# Mutating an antibody Fv against a DUF3127 protein

The target was a DUF3127 domain-containing protein from a Flavobacteriales bacterium, and the sequence used may be just one domain of it. The site lay mostly on beta strands, with some adjoining loops.

Target: MEISGKITKIFDLKAFDSGFQLREFVVTTNEQYPQPLSMRFVNERCNILESFSEGDDVTAYCDIRGREYNGRYFVNLQAWKMEKLSQEQPTDDLLADEIPPQSNDVLLEESQEEDDLPF

Starting Fv: VH: QVQLQQSGAELAKPGASVNLSCKASGYTDAIYFMHWVKQRPGQGLEWIGYIAEEFGVISYNQQFKDKATLTADKSSSTAYMQLSRLTYEDSSVYYCARVAPEDDVNDDDRVVWGTGTTVTVSS VL: DVLMTQIPLSLPVSLGDQASISCRSSQNLLHSNGNNYLEWYLQKPGQSPKLLIYKASNRFSGVPDRFSGSGSGTDFTLKISRVEAEDLGVYYCFQALITPLTFGSGTKLEIK

The two are predicted to dock like this:
Amino acid sequence: MEISGKITKIFDLKAFDSGFQLREFVVTTNEQYPQPLSMRFVNERCNILESFSEGDDVTAYCDIRGREYNGRYFVNLQAWKMEKLSQEQPTDDLLADEIPPQSNDVLLEESQEEDDLPF
Amino acid sequence: QVQLQQSGAELAKPGASVNLSCKASGYTDAIYFMHWVKQRPGQGLEWIGYIAEEFGVISYNQQFKDKATLTADKSSSTAYMQLSRLTYEDSSVYYCARVAPEDDVNDDDRVVWGTGTTVTVSS
Amino acid sequence: DVLMTQIPLSLPVSLGDQASISCRSSQNLLHSNGNNYLEWYLQKPGQSPKLLIYKASNRFSGVPDRFSGSGSGTDFTLKISRVEAEDLGVYYCFQALITPLTFGSGTKLEIK
């Protein structure tokens, strides 16, 4: 799942006793009614956020994860990749090759799956 | 109080596979972070890995990546470890240990250990 | 991998003695959040390990106050102020920060 927007918040790294790490951030969508969507990186992927700042325009690549607790259901967006959006004249490019944010240029990124397979 | 029930002793031949289980029960049956630990007779403890199904994460010690396969069934509150291509060096007691997130539990259940499963590989 | 070195490997004591066990890690266990991800376990014969100390110095629930942990970064110590018979067994330090997670080699606390 691909979500484009602006990073509006980056939280501090959270470490756990299991050697597990997590870092939360918010991407606010560029829609007519912007949506502040909470996301997280886990483990070694937390380092991806070191290359980003609040205010950056990005495409986040997320798995949708669900959890049930005491009859309540929760949804989490777990990112596995993020890219800065090009602000340079993307609207001037040839329409024959133009596609919404180049999330598909991650076709070369399948090797990242072995550590964080969805369940 | 949370308890971990591990499956019974296994006797296997070299080259075979065995499946070990670890079931959480008590006031919460959440698996959270289920770790597996190996202990050879008279030896120390070796960390095999953990599964955290909530996060879609399985972390392996590289030494065990081709030996152990970790899975979980949240509906039965059971974690599993399959040991494959058994050798005599795989004869050990195998423990599961559940580690809870720091924020989500009282201190008493921060870490809970199973009682161990003995695997014996013999011709 | 983080190497965890325990000293001594064997510690013979009389009941009532003070005991001290050292653990050194090959990498820094102090996280930027201020916590040291170092644990101490006791394993009695025929039993699973039992948590004594987490985050270097916090006693786990039900652990007697004669157990204390100290240290930071790479050097850690477990102390038992007055050894009792129930304290005998093998003590392990364990680092819970850097995968693969690693145990020390163990220290056997035994009667002289």

All structures and binding changes here were predicted, and none was measured. Numbering is sequential along each chain and follows no antibody scheme.

At the start, heavy Phe55 lay against target Phe20 and Arg40, while loops from both Fv chains surrounded target Lys14 through Phe20. Each mutant was compared with the baseline, meaning the best design up to that point.

## Around target Asp17

Heavy E102F/light Y37F on this target: probable improvement. Heavy Glu102 in CDR-H3 had sat near the like charge of target Asp17, and its replacement made no stable contact. In CDR-L1, light Tyr37 had packed against target Asp17, whereas Phe also reached Ala15 and Phe16.

Less repulsion and broader nonpolar packing may both have helped. The pose shifted, costing heavy Glu53 and Glu54 their backbone hydrogen bonds to target Arg65. Both mutations entered the baseline.

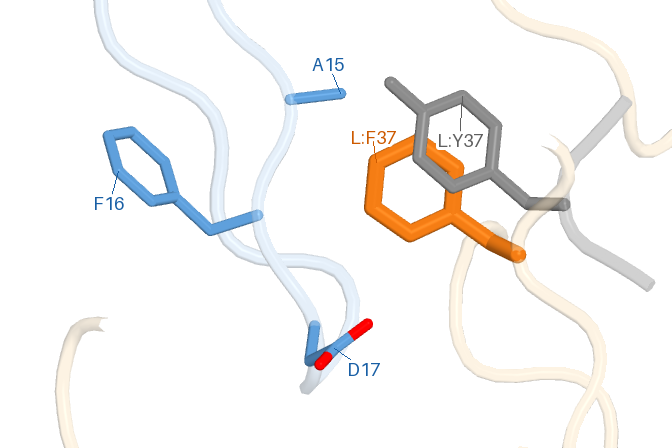
Light Y37F beside target Ala15, Phe16 and Asp17, with the old side chain gray, the new one orange and target residues blue. The close-ups each come from a single predicted structure, whose polar contacts are dashed; the text counts only contacts that most of the models share.

## CDR-H2 and the target strands

The predicted verdict on heavy V57K: binding worsened sharply. Val had only grazed target Val42, Asn43 and Leu108, and with Lys the complex could not be placed reliably. A long, charged chain may have suited that largely nonpolar spot poorly, though there were no new contacts to check. Val stayed.

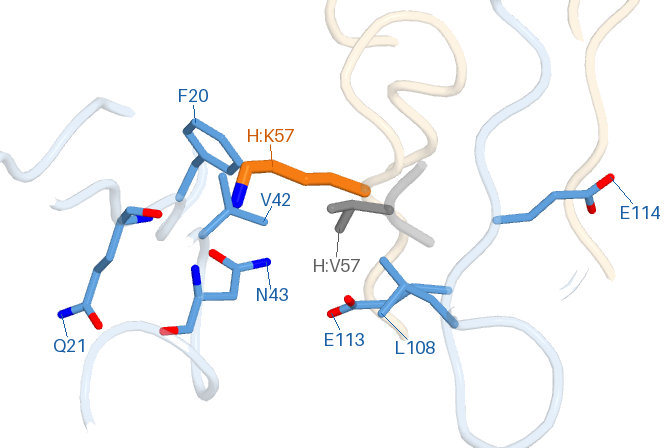
Heavy V57K laid onto the baseline pose, near target Val42, Asn43 and Leu108.

What heavy F55I did, basically, was cut predicted binding severely. Phe had rested against target Phe20 and Arg40, with a backbone hydrogen bond to Gln78, but Ile yielded no trustworthy pose. A flat ring can lie along aromatic and arginine side chains, which a branched aliphatic group probably could not reproduce. The mutant was dropped.

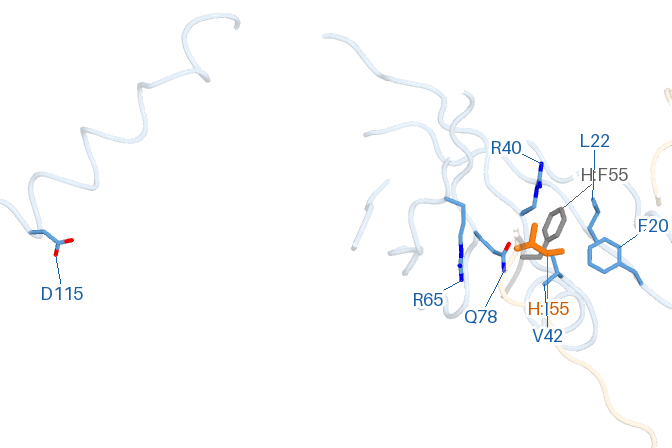
Heavy F55I among target Phe20, Arg40, Val42 and Gln78.

## Along target Leu13 to Phe20

Within the Fv, heavy I58V/light H31F increased the modelled affinity. Light His31 had packed only against target Ala15, while Phe covered Leu13, Lys14 and Ala15. In CDR-H2, heavy Ile58 had brushed target Gln112, and Val held no lasting contact.

The pose also moved, bringing light Thr99 onto target Gly19. The larger, less polar ring seemed the likelier contributor, but neither mutation was tested alone. Both were carried forward.

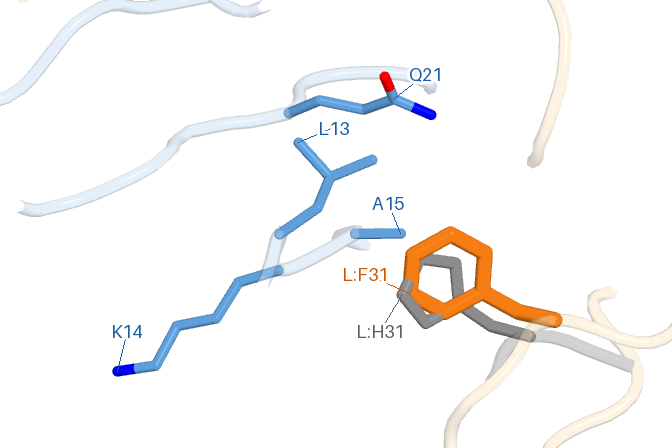
Light H31F next to target Leu13, Lys14 and Ala15.

Heavy P101L came out as a probable improvement. In the baseline, this CDR-H3 proline only skimmed target Phe16, whereas Leu packed against both Phe16 and Phe20, plausibly filling a hydrophobic gap.

As the Fv resettled, heavy Asp29 gained a backbone hydrogen bond to target Arg67 and packing against Tyr69. Heavy Ile31 also met target Arg67, while light Ala96 came away from target Asp17. This became the baseline.

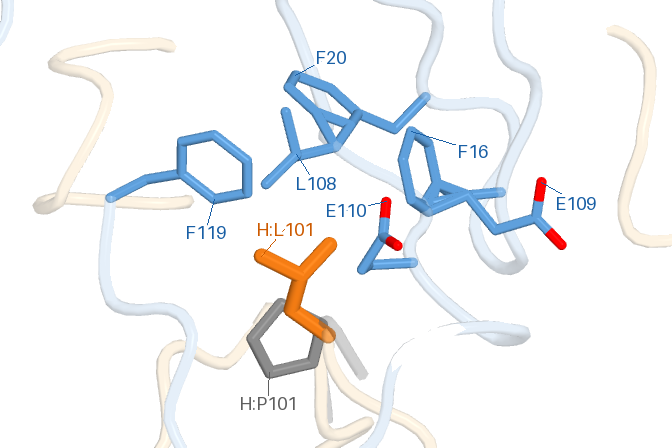
Heavy P101L near target Phe16 and Phe20, with the old binder laid onto the new pose.

## Target Phe20, Arg65 and the heavy loops

For heavy E53Y/F55V, the computed verdict was much weaker binding. Heavy Glu53 and Glu54 had regained their backbone hydrogen bonds to target Arg65 in the baseline, and this mutant lost both. Heavy Phe55's contacts with target Phe20, Arg40 and Gln78 vanished too, leaving each new residue just brushing Arg65.

A baseline salt bridge from light Lys55 to target Asp17 also broke. The result fitted a need for the ring, although heavy Tyr53 may have added harm. Neither mutation was kept.

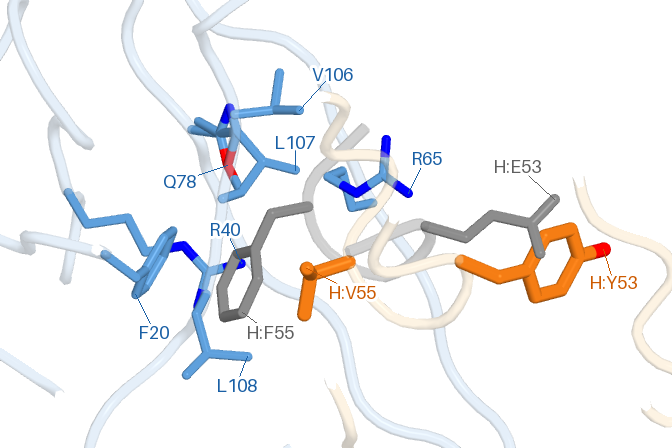
Heavy E53Y/F55V with target Phe20, Arg40, Arg65 and Gln78.

The effect of heavy F55Y/L101W was to reduce predicted binding greatly. In a shifted pose, heavy Tyr55 held on to target Phe20 and Gln78 but no longer packed against Arg40. Heavy Trp101 kept target Phe16 and lost Phe20, perhaps because the indole was too bulky to sit where Leu had. Either loss could have mattered, and the baseline stood.

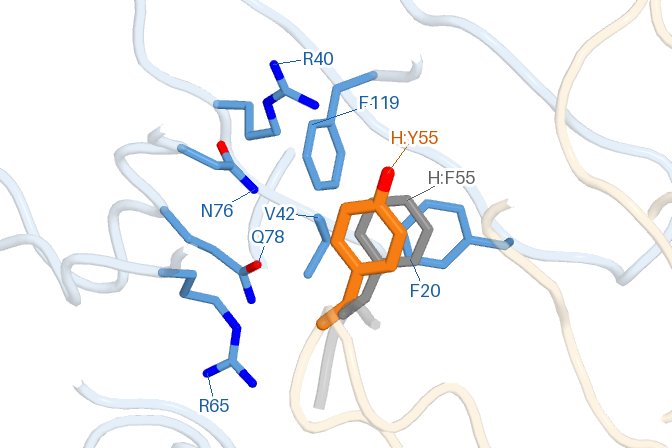
Heavy F55Y near target Phe20, Arg40 and Gln78.

The heavy F33M/light L97F change decreased the expected affinity. Heavy Met33 in CDR-H1 lay against target Ser18 and Phe20, as Phe had. Light residue 97 in CDR-L3 made only glancing contact with target Ala15 and Gly19 either way, so the local contacts did not explain the result.

Elsewhere, a pose shift removed the light Lys55 salt bridge and added a backbone hydrogen bond between light Ala96 and target Ser18. The pair was discarded.

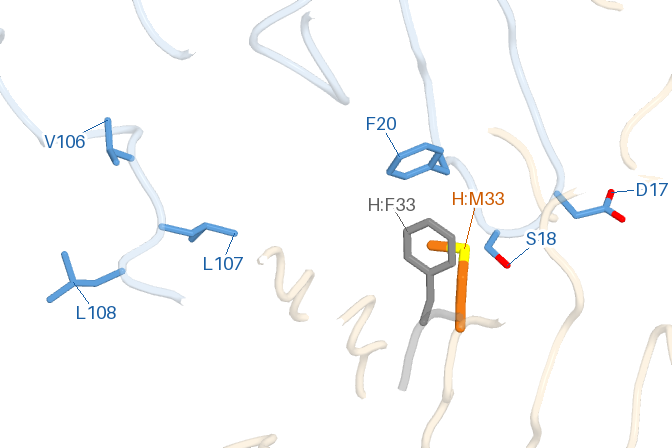
Heavy F33M beside target Asp17, Ser18 and Phe20.

Heavy D103M on this target: probable wash. This CDR-H3 aspartate had paired with target Lys14 in the starting design but had no persistent partner in the baseline. Met found none either, although the pose moved, so there was presumably little to gain or lose. Asp was retained.

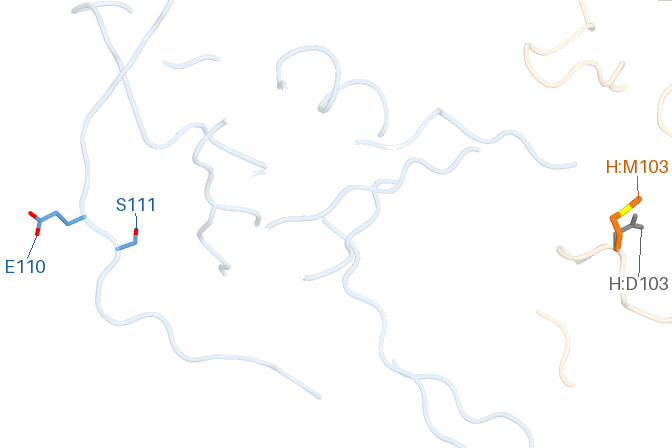
Heavy D103M with target Glu110 and Ser111.

## CDR-L1 and CDR-H2

The modelled verdict on heavy F55Q/light F31V: binding worsened greatly. Heavy Gln55 preserved the backbone hydrogen bond to target Gln78 but none of the ring's packing. Light Val31 left target Leu13 through Ala15 and merely grazed Glu110.

In the altered pose, light Phe37 lost target Ala15 and the light Lys55 salt bridge broke. Two packing patches were stripped at once, so the blame could not be divided. The baseline was unchanged.

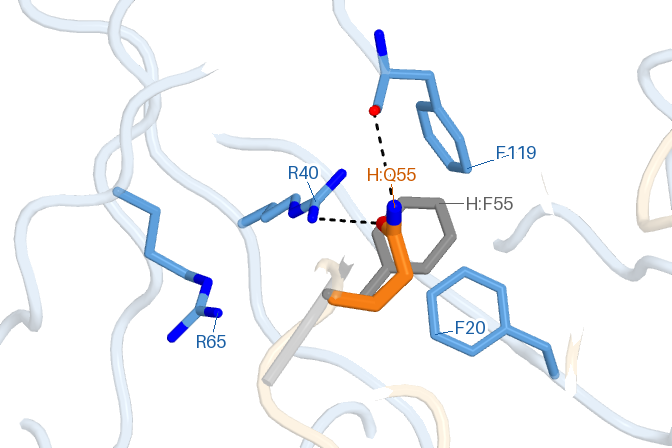
Heavy F55Q near target Phe20, Arg40 and Arg65, with the old binder laid onto the new pose.

What light F31H/F37Y did was lower predicted binding steeply. With both starting residues restored, light His31 reached only target Ala15, and light Tyr37 kept target Phe16 and Asp17 but lost Ala15. The pose shifted, again trading the light Lys55 salt bridge for the backbone bond between light Ala96 and target Ser18.

This suggested that the two less polar rings were jointly valuable, without showing how much each gave. Both phenylalanines stayed.

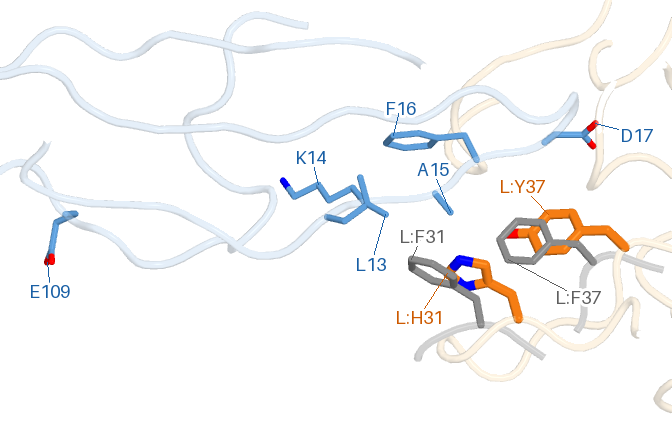
Light F31H/F37Y along target Leu13 through Asp17.

Within the Fv, heavy G56A/light F31L decreased the computed affinity. Heavy residue 56 skimmed target Arg65 as either Gly or Ala. Light Leu31 left target Leu13 through Ala15 for Leu108 and Glu110, and light Ser32 formed hydrogen bonds to target Leu108.

The move put heavy Asp103 near the like charge of target Glu110, separated light Phe37 from target Ala15 and broke the light Lys55 salt bridge. The new contacts apparently did not repay those costs, and the mutant was set aside.

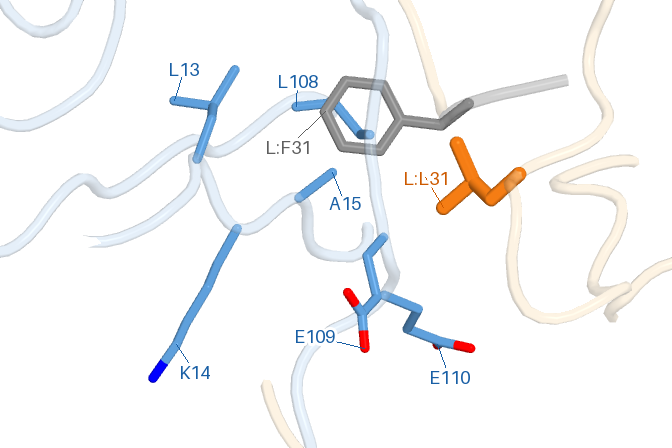
Light F31L with target Leu13, Lys14, Ala15, Leu108 and Glu110.

## The heavy-chain rings at target Phe20

Heavy F55Y alone was a probable impairment. Tyr again retained the contacts with target Phe20 and Gln78 and lost the packing against Arg40, so even an added hydroxyl seemed to disturb the fit. The drop was smaller than with heavy F55Y/L101W, implying that Trp had carried its own penalty there. Phe remained.

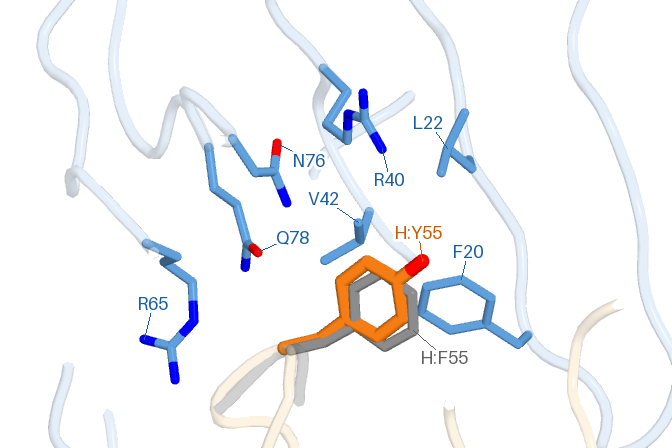
Heavy F55Y among target Phe20, Leu22, Arg40 and Gln78.

For heavy F33L/E54D, the predicted verdict was far poorer binding. Heavy Leu33 scarcely reached target Ser18 and Phe20, where Phe had packed. Heavy Asp54 formed a salt bridge with target Arg67 but gave up Glu's packing there and its backbone hydrogen bond to target Arg65.

The shifted pose also cost the heavy Glu53 hydrogen bond and the light Lys55 salt bridge. Gains elsewhere, including heavy Phe55 against target Val42, seemingly could not offset the shorter side chains. Neither mutation was adopted.

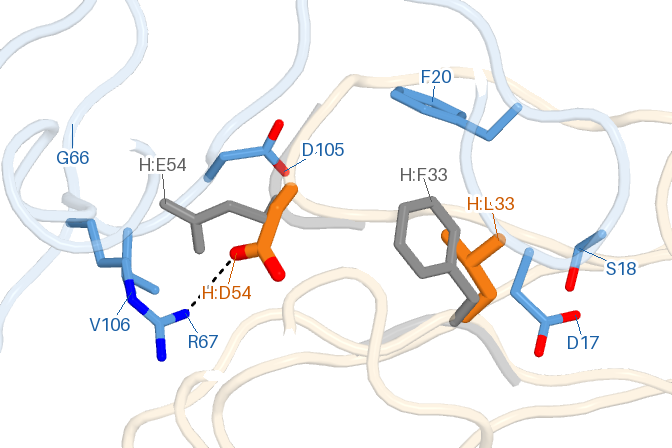
Heavy F33L/E54D near target Ser18, Phe20 and Arg67.

## The whole interface

The best design carried heavy I58V/P101L/E102F and light H31F/Y37F. It was predicted to bind far better than the starting Fv, with a confidently modelled interface.

Final Fv: VH: QVQLQQSGAELAKPGASVNLSCKASGYTDAIYFMHWVKQRPGQGLEWIGYIAEEFGVVSYNQQFKDKATLTADKSSSTAYMQLSRLTYEDSSVYYCARVALFDDVNDDDRVVWGTGTTVTVSS VL: DVLMTQIPLSLPVSLGDQASISCRSSQNLLFSNGNNFLEWYLQKPGQSPKLLIYKASNRFSGVPDRFSGSGSGTDFTLKISRVEAEDLGVYYCFQALITPLTFGSGTKLEIK

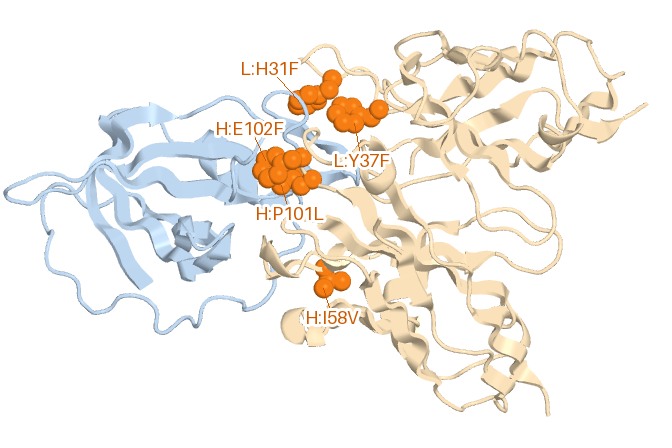
The final complex, with the target pale blue, the binder pale orange and side chains that differ from the start as orange spheres.

The predictions favored hydrophobic cover over target Leu13 through Phe20. The clearest preferences, each isolated by a single mutation, were Phe at heavy 55 against target Phe20 and Arg40, and Leu at heavy 101 against target Phe16 and Phe20. Paired mutations supported Phe at light 31 and 37 and, less directly, at heavy 33. Heavy Phe102 ended up against target Leu117 and Phe119, though its share was never isolated.

The favored polar contacts were the backbone hydrogen bonds from heavy Glu53 and Glu54 to target Arg65, and the salt bridge from light Lys55 to target Asp17, which many poorer mutants lost. The predictions argued against replacing heavy Phe55, even with Tyr, and against Lys at heavy 57. More tentatively, they disfavored Trp at heavy 101, an acid at heavy 102, and smaller or more polar side chains at light 31.